Student: The target is the F subunit of a vacuolar H+-transporting two-sector ATPase from Pseudomonadota: MQAVAFIGDELSATGFRLAGAAVFIVPPSEAGEALETARAESELVLIAAAHARTVSADLLDEALRSVRPLTVVVEDVLSRQPPPDLELEMRRALGVEIA

The starting binder is an antibody Fv: VH: EVQLQQSGAELVKPGASVKLSCTASGFTFDDPYMHWVKQRPEQGLEWIGRIDLKLGTTKYDPKFQGKATITADTSSNTAYLQLSSLTSEDTAVYYCARGSAMEYWGQGTTLTVSS VL: DIVLTQSQKFMSTSVGDRVSVTCKASQNVSIWVAWYQQKPGQSPKALIYSATKRFSGVPDRFTGSGSGTDFTLTISNVQSEDLAEYFCQQNYLDPNTFGGGTKLEIK

Here is the predicted structure of the unmutated complex.
Amino acid sequence: MQAVAFIGDELSATGFRLAGAAVFIVPPSEAGEALETARAESELVLIAAAHARTVSADLLDEALRSVRPLTVVVEDVLSRQPPPDLELEMRRALGVEIA
Amino acid sequence: EVQLQQSGAELVKPGASVKLSCTASGFTFDDPYMHWVKQRPEQGLEWIGRIDLKLGTTKYDPKFQGKATITADTSSNTAYLQLSSLTSEDTAVYYCARGSAMEYWGQGTTLTVSS
Amino acid sequence: DIVLTQSQKFMSTSVGDRVSVTCKASQNVSIWVAWYQQKPGQSPKALIYSATKRFSGVPDRFTGSGSGTDFTLTISNVQSEDLAEYFCQQNYLDPNTFGGGTKLEIK
């Protein structure tokens, strides 16, 4: 049983692997199978938005409604544009260290 | 080392069914996929579908829905391809291939559908 | 379905040359393209995955490049044993699809 799993591409997975997550680096076509496997083996499942878009609506809805394991769709911060919330979180962390 | 051994050549009549097998040795559970691929000289390579050997779930090219059925026996590490209602269009070489990016290929099974 | 087009069906080259096989996808497939070699009378052999990564045991003279829609397999210092048909394949979206192939002949 893993604490955290991440489903996405290789660039996004690098950060999650360093943080101790089990990683599923898969093409979007295989995201549904990866999600089923990760949900059986982990307490928290993170899935990149690009991958979540290809998962069937029924499977994704089931995953998102489940309390155990918890499933969260995350933005692909290493793709083309980081989400605005990530920039604010990085500024907050740097401010804490400097302040 | 992963190796894939496929069942022998088949000669069958139109309208029949056939079940081809592919036995894997040297597993990787990190990558549970087994694919089936059809090859005809003028048609190139056609993906039939895949099975996730860990989950048992299957995906098919819509062109092969109703024609092909992919199953597996996890105790023997064997995947199967069943082809129904055979016609001359089913005459081909059929490959199994292991892995998401099809790293390992079986030797192929020649199926001939002839009266 | 995502169509992969290998515009050259046949290419001829000489030992020692550098040759490039192209593959164009009908839509963005990111990096999710693989390349296979099929020698006459043999099953396909995997060369490249994720557009640029060589499988174990594949000689350094085989390199893959590209992303999105345009992909290239480059064979440097071509050897006589490179006589084969070369196929691209995408697994970005189902159904998986293959290019039509490029037959490489060595003079």

Where do they meet?

Tutor: VL faces the target's strand at Val26 and the loop from Pro27 to Ser29, with a salt bridge to Glu10. VH faces Ser29, Glu30 and an acidic helix carrying Glu33, Glu36, Thr37 and Glu41. Numbering is sequential along each chain. All the structures and binding effects we discuss are computed, not measured.

Student: What happens in the first trial, VH R50V with VH L55F?

Tutor: The pair is predicted to be severely damaging. In CDR-H2, Arg50 hydrogen-bonds to the target's Ser29 backbone and forms a salt bridge with Glu33, while Leu55 rests against Glu33 and Glu36. The variant has no reliable pose. Valine can make neither of arginine's bonds, a plausible cause, though the mutations aren't separated.

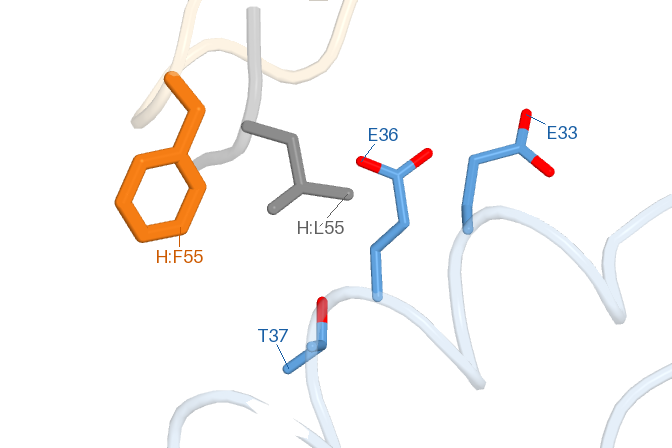
VH L55F is overlaid on the earlier pose near Glu33, Glu36 and Thr37, with the old side chain gray, the new one orange and target residues blue. In every panel, a dashed line is a polar contact in that particular model; some don't hold up in repeat predictions, and the text doesn't count them.

Student: How about VH M34T with VH T57R?

Tutor: That ranks higher and becomes the parent sequence, the design that further mutations build on and are compared with. Position 34 in CDR-H1 makes no lasting target contact either way. In CDR-H2, Thr57 only grazes the target's Glu33 and Glu36, whereas Arg57 lies against Glu33 and forms a salt bridge with Glu36. A long, positive side chain suits an acidic helix, although M34T may also contribute.

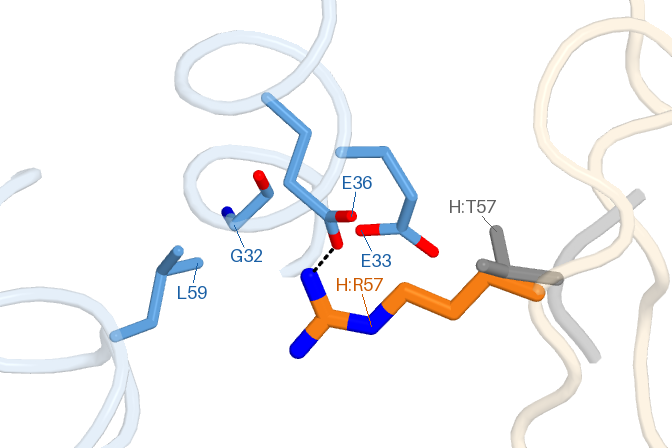
VH T57R is shown with the target's Gly32, Glu33, Glu36 and Leu59.

Student: And VH K54R with VL L93F?

Tutor: It is far inferior by the score, so both are dropped. VH Lys54 forms a salt bridge with the target's Glu41, and VL Leu93 in CDR-L3 brushes Ser29 and Thr54. Arginine keeps the charge and phenylalanine stays hydrophobic, yet no dependable pose emerges, leaving the cause unclear.

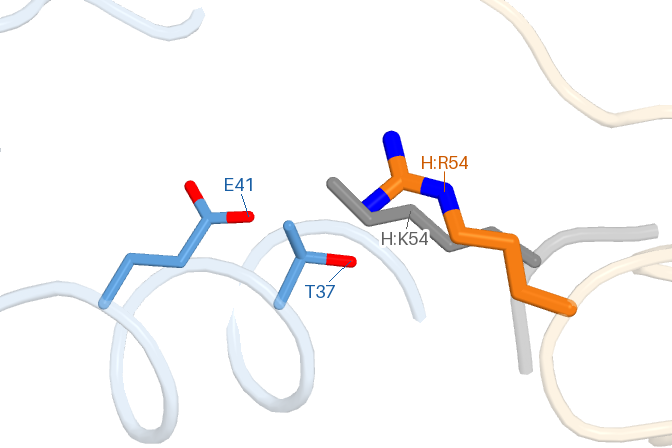
VH K54R is overlaid on the earlier pose beside the target's Thr37 and Glu41.

Student: What about VH R57H with VL Y92W?

Tutor: These are expected to hurt badly. The parent sequence has VH Arg57 paired with the target's Glu36, and VL Tyr92 against Pro28 with a backbone-to-backbone hydrogen bond to Ser29. The variant cannot be placed with confidence. Shorter, mostly neutral histidine is a poor salt-bridge partner, and tryptophan adds bulk, so either could be responsible.

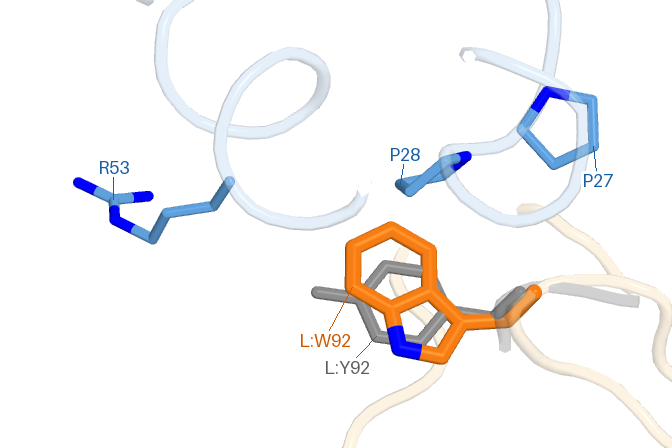
VL Y92W is shown with the target's Pro27, Pro28 and Arg53.

Student: Suppose we combine VH F29S and VH R57T?

Tutor: That ranks lower, and the parent sequence stays. VH position 29 has no stable target contact before or after. Thr57 gives up the Glu36 salt bridge and only skims the helix. This supports a role for arginine, though removing Phe29 might also unsettle CDR-H1.

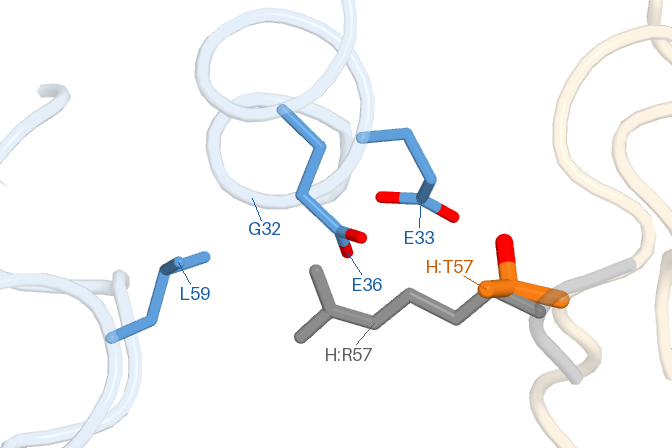
VH R57T is shown with the target's Gly32, Glu33, Glu36 and Leu59.

Student: What does VL N91H do alone?

Tutor: It is predicted to be advantageous and joins the parent sequence. Like asparagine, this CDR-L3 histidine touches the target's Pro27 and hydrogen-bonds through its backbone to Ser29. It adds a hydrogen bond to Glu30, which probably explains the gain, even though VL Trp32 loses contact with Pro28.

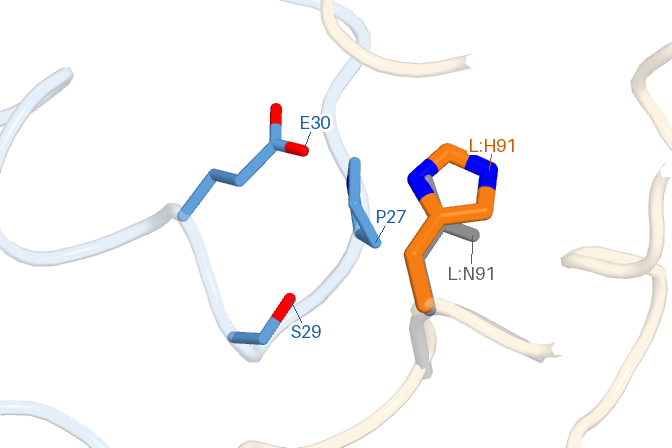
VL N91H is shown with the target's Pro27, Ser29 and Glu30.

Student: How does VH Y33R with VL Y92I fare?

Tutor: It ranks far lower and is discarded. VH Tyr33 in CDR-H1 sits against the target's Glu30 and Glu33, but Arg33 instead contacts Glu36 and hydrogen-bonds to its backbone. VL Ile92 leaves Pro28 and Ser29 and just grazes Phe24 and Val26. The pose shifts, breaking the contacts of VL Trp32 with Ile25, VL Lys53 with Glu10 and VL His91 with Glu30. An acidic surface apparently doesn't reward every added arginine, though the isoleucine may be to blame.

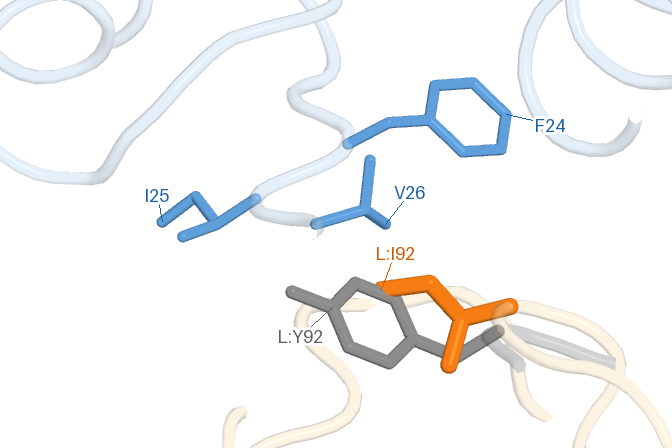
VL Y92I is shown near the target's Phe24, Ile25 and Val26, with the old binder overlaid on the new pose.

Student: And VH D52E with VL Y92W?

Tutor: The pair is predicted to be very damaging. VH position 52 in CDR-H2 still touches the target's Glu33, and VL Trp92 keeps tyrosine's contacts with Pro28 and Ser29. Only VH Leu55's contact with Glu33 disappears, so the contacts don't explain a drop this large. Both trials containing Y92W do poorly, but neither isolates it.

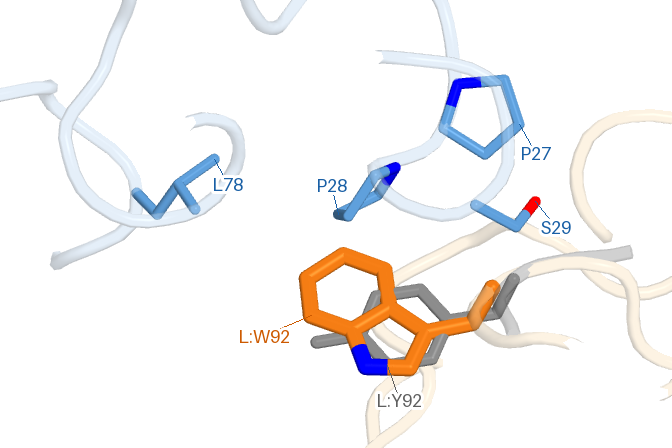
VL Y92W is shown with the target's Pro27, Pro28, Ser29 and Leu78.

Student: What about two tryptophans, VH Y33W and VH R50W?

Tutor: They are far inferior by the score. Tyr33 and Arg50 both meet the target's Glu33, and their replacement leaves no credible pose. Two large rings may crowd that spot, and tryptophan cannot reproduce the salt bridge.

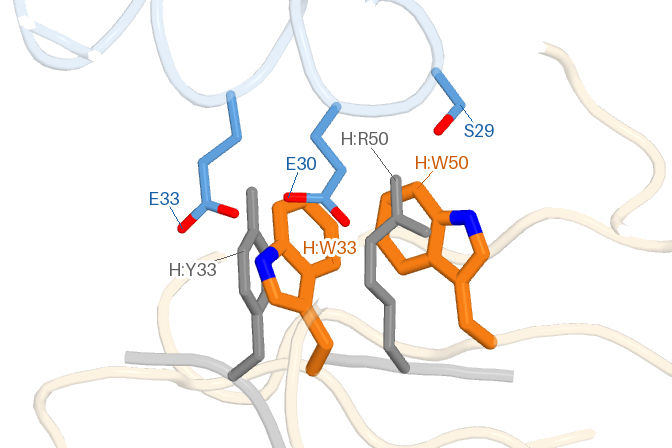
VH Y33W and VH R50W are shown with the target's Ser29, Glu30 and Glu33.

Student: Does VH K59Y change anything?

Tutor: It is predicted to be tolerated, ranking about level, and isn't kept. Lys59 in CDR-H2 brushes the target's Ser29 and Glu33, while tyrosine makes no persistent contact. Glu33 loses VH Tyr33, Arg50 and Arg57 but gains VH Pro32 and a salt bridge with VH Lys54. Arg57 also hydrogen-bonds to the target's Ser56. These exchanges may cancel out.

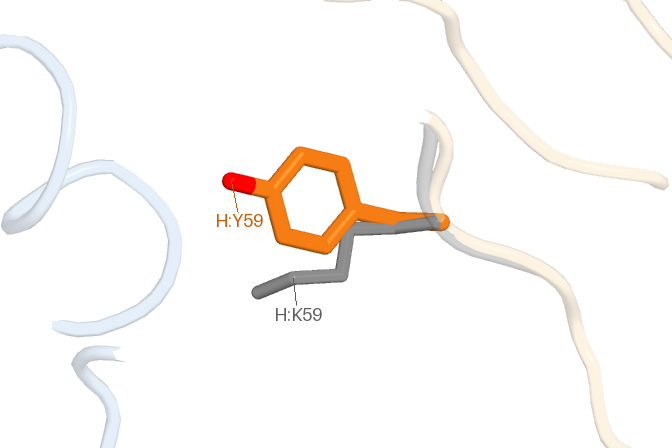
VH K59Y is shown with the old binder overlaid on the new pose and no target residue near enough to draw.

Student: What comes of VL W32Q with VL D94E?

Tutor: They are expected to hurt greatly. Trp32 in CDR-L1 covers the target's Ile25, Val26 and Pro27, whereas Asp94 in CDR-L3 only skims Ser29. No trustworthy pose remains. Trading a broad ring for polar glutamine at a hydrophobic patch seems the likelier cause.

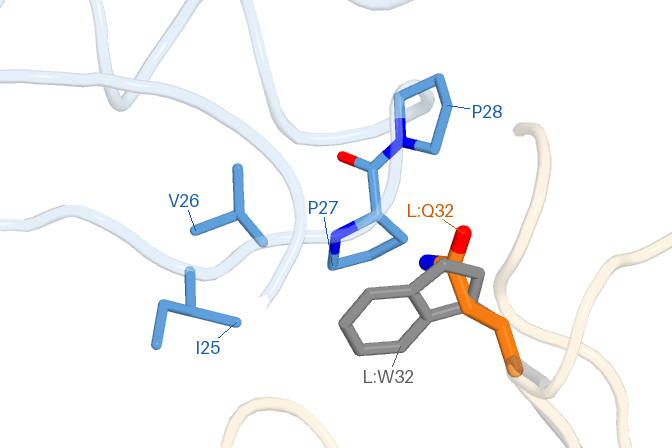
VL W32Q is overlaid on the earlier pose beside the target's Ile25, Val26, Pro27 and Pro28.

Student: And VH Y33L with VH L55F?

Tutor: This is superior by the score, and both enter the parent sequence. Leu33 keeps tyrosine's contacts with the target's Glu30 and Glu33. Position 55 moves from Glu33 and Glu36 to Glu36 and Thr37, where a flat ring may cover the helix better. The gain comes despite VH Asp52 now lying near the like-charged Glu36. Neither mutation can claim it alone, but it points to R50V as the likelier problem in the first trial.

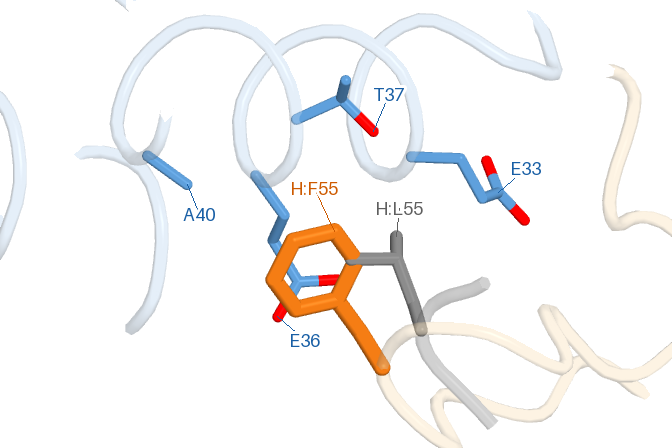
VH L55F is shown with the target's Glu33, Glu36, Thr37 and Ala40.

Student: What about VL W32L by itself?

Tutor: It ranks much lower and is left out. Leucine keeps the target's Pro27 but loses Ile25 and Val26, and VL His91 loses its hydrogen bond to Glu30. Being hydrophobic seems insufficient here, since tryptophan's breadth probably both covers the strand and steadies His91.

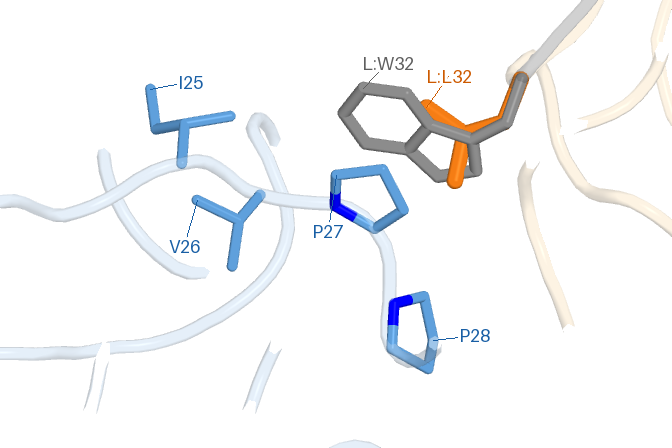
VL W32L is shown with the target's Ile25, Val26, Pro27 and Pro28.

Student: And VL L93R?

Tutor: It is expected to hurt, so leucine stays. Leu93 lightly touches the target's Ser29 and Thr54, and arginine only Ser29. The new charge finds no acidic partner, but such faint contacts explain little.

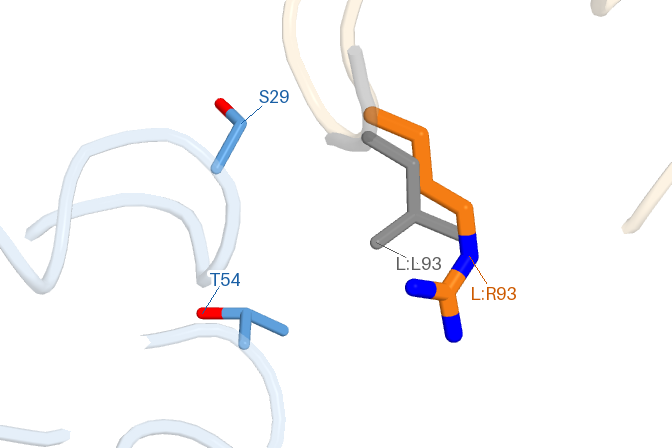
VL L93R is shown with the target's Ser29 and Thr54.

Student: What if we make VH F55R and VH R57T?

Tutor: That is inferior by the score and isn't adopted. Arg55 only grazes the target's Glu36 and Thr37, where phenylalanine lies snugly, and Thr57 offers Glu36 a hydrogen bond in place of a salt bridge. VH Asp52 no longer sits near Glu36, but that relief apparently doesn't cover the losses.

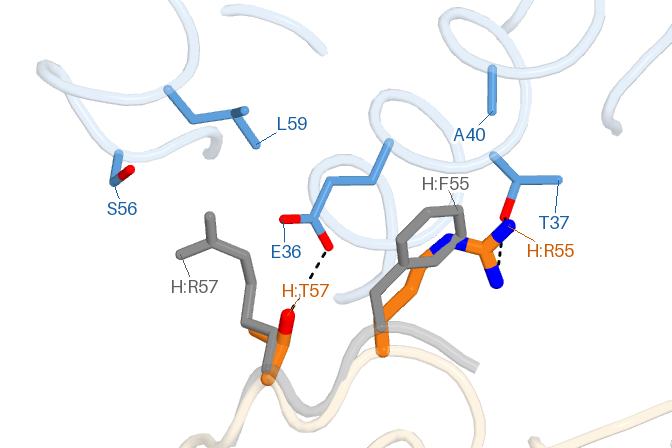
VH F55R and VH R57T are shown with the target's Glu36, Thr37, Ala40, Ser56 and Leu59.

Student: How about VH D52Y with VL W32V?

Tutor: The combination is predicted to be heavily damaging. VH Tyr52 keeps contact with the target's Glu33, removes the like charge near Glu36 and hydrogen-bonds to Thr37, though VH Phe55 loses Thr37. VL Val32 reaches only Pro27, and VL His91 again loses Glu30. The resemblance to W32L suggests that valine is the main cause, so D52Y's own effect remains unknown.

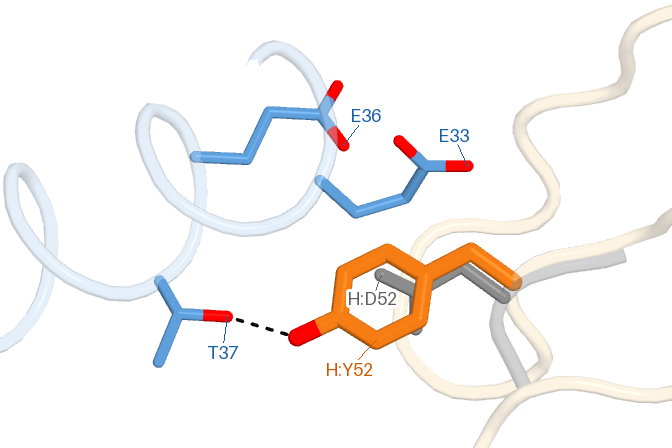
VH D52Y is shown with the target's Glu33, Glu36 and Thr37.

Student: Which design comes out best overall?

Tutor: The one with VH Y33L, M34T, L55F and T57R plus VL N91H. It ranks far higher than the start and has a confidently predicted interface.

Its sequence is: VH: EVQLQQSGAELVKPGASVKLSCTASGFTFDDPLTHWVKQRPEQGLEWIGRIDLKFGRTKYDPKFQGKATITADTSSNTAYLQLSSLTSEDTAVYYCARGSAMEYWGQGTTLTVSS VL: DIVLTQSQKFMSTSVGDRVSVTCKASQNVSIWVAWYQQKPGQSPKALIYSATKRFSGVPDRFTGSGSGTDFTLTISNVQSEDLAEYFCQQHYLDPNTFGGGTKLEIK

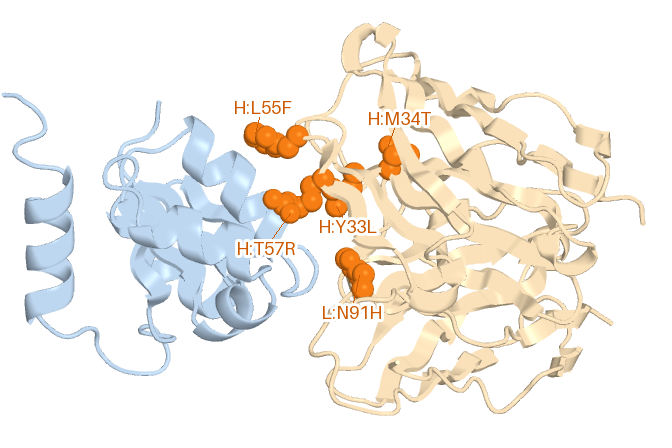
The whole final complex is shown with the target pale blue, the binder pale orange and the side chains that differ from the start as orange spheres.

Student: So what does this target want from a binder?

Tutor: Along the acidic helix, the predictions favor well-placed positive charges: VH Arg50 for the target's Glu33, VH Arg57 for Glu36 and VH Lys54 for Glu41. Alongside them, they favor hydrophobic contact, with VH Leu33 against Glu30 and Glu33 and VH Phe55 over Glu36 and Thr37, although these two are only seen to help together.

At the strand and loop, they favor a broad aromatic at VL 32 across Ile25 to Pro27, with VL Tyr92 against Pro28. The backbones of VL His91 and Tyr92 bond to Ser29, while His91 and VH Ser100 supply hydrogen bonds to Glu30.

Shrinking VL Trp32 is the clearest thing to avoid. The predictions also disfavor arginine at VL 93, where it finds no acidic partner. Replacing VH Arg50, Lys54, Arg57 or VL Tyr92 looks risky too, though that evidence comes only from paired mutations.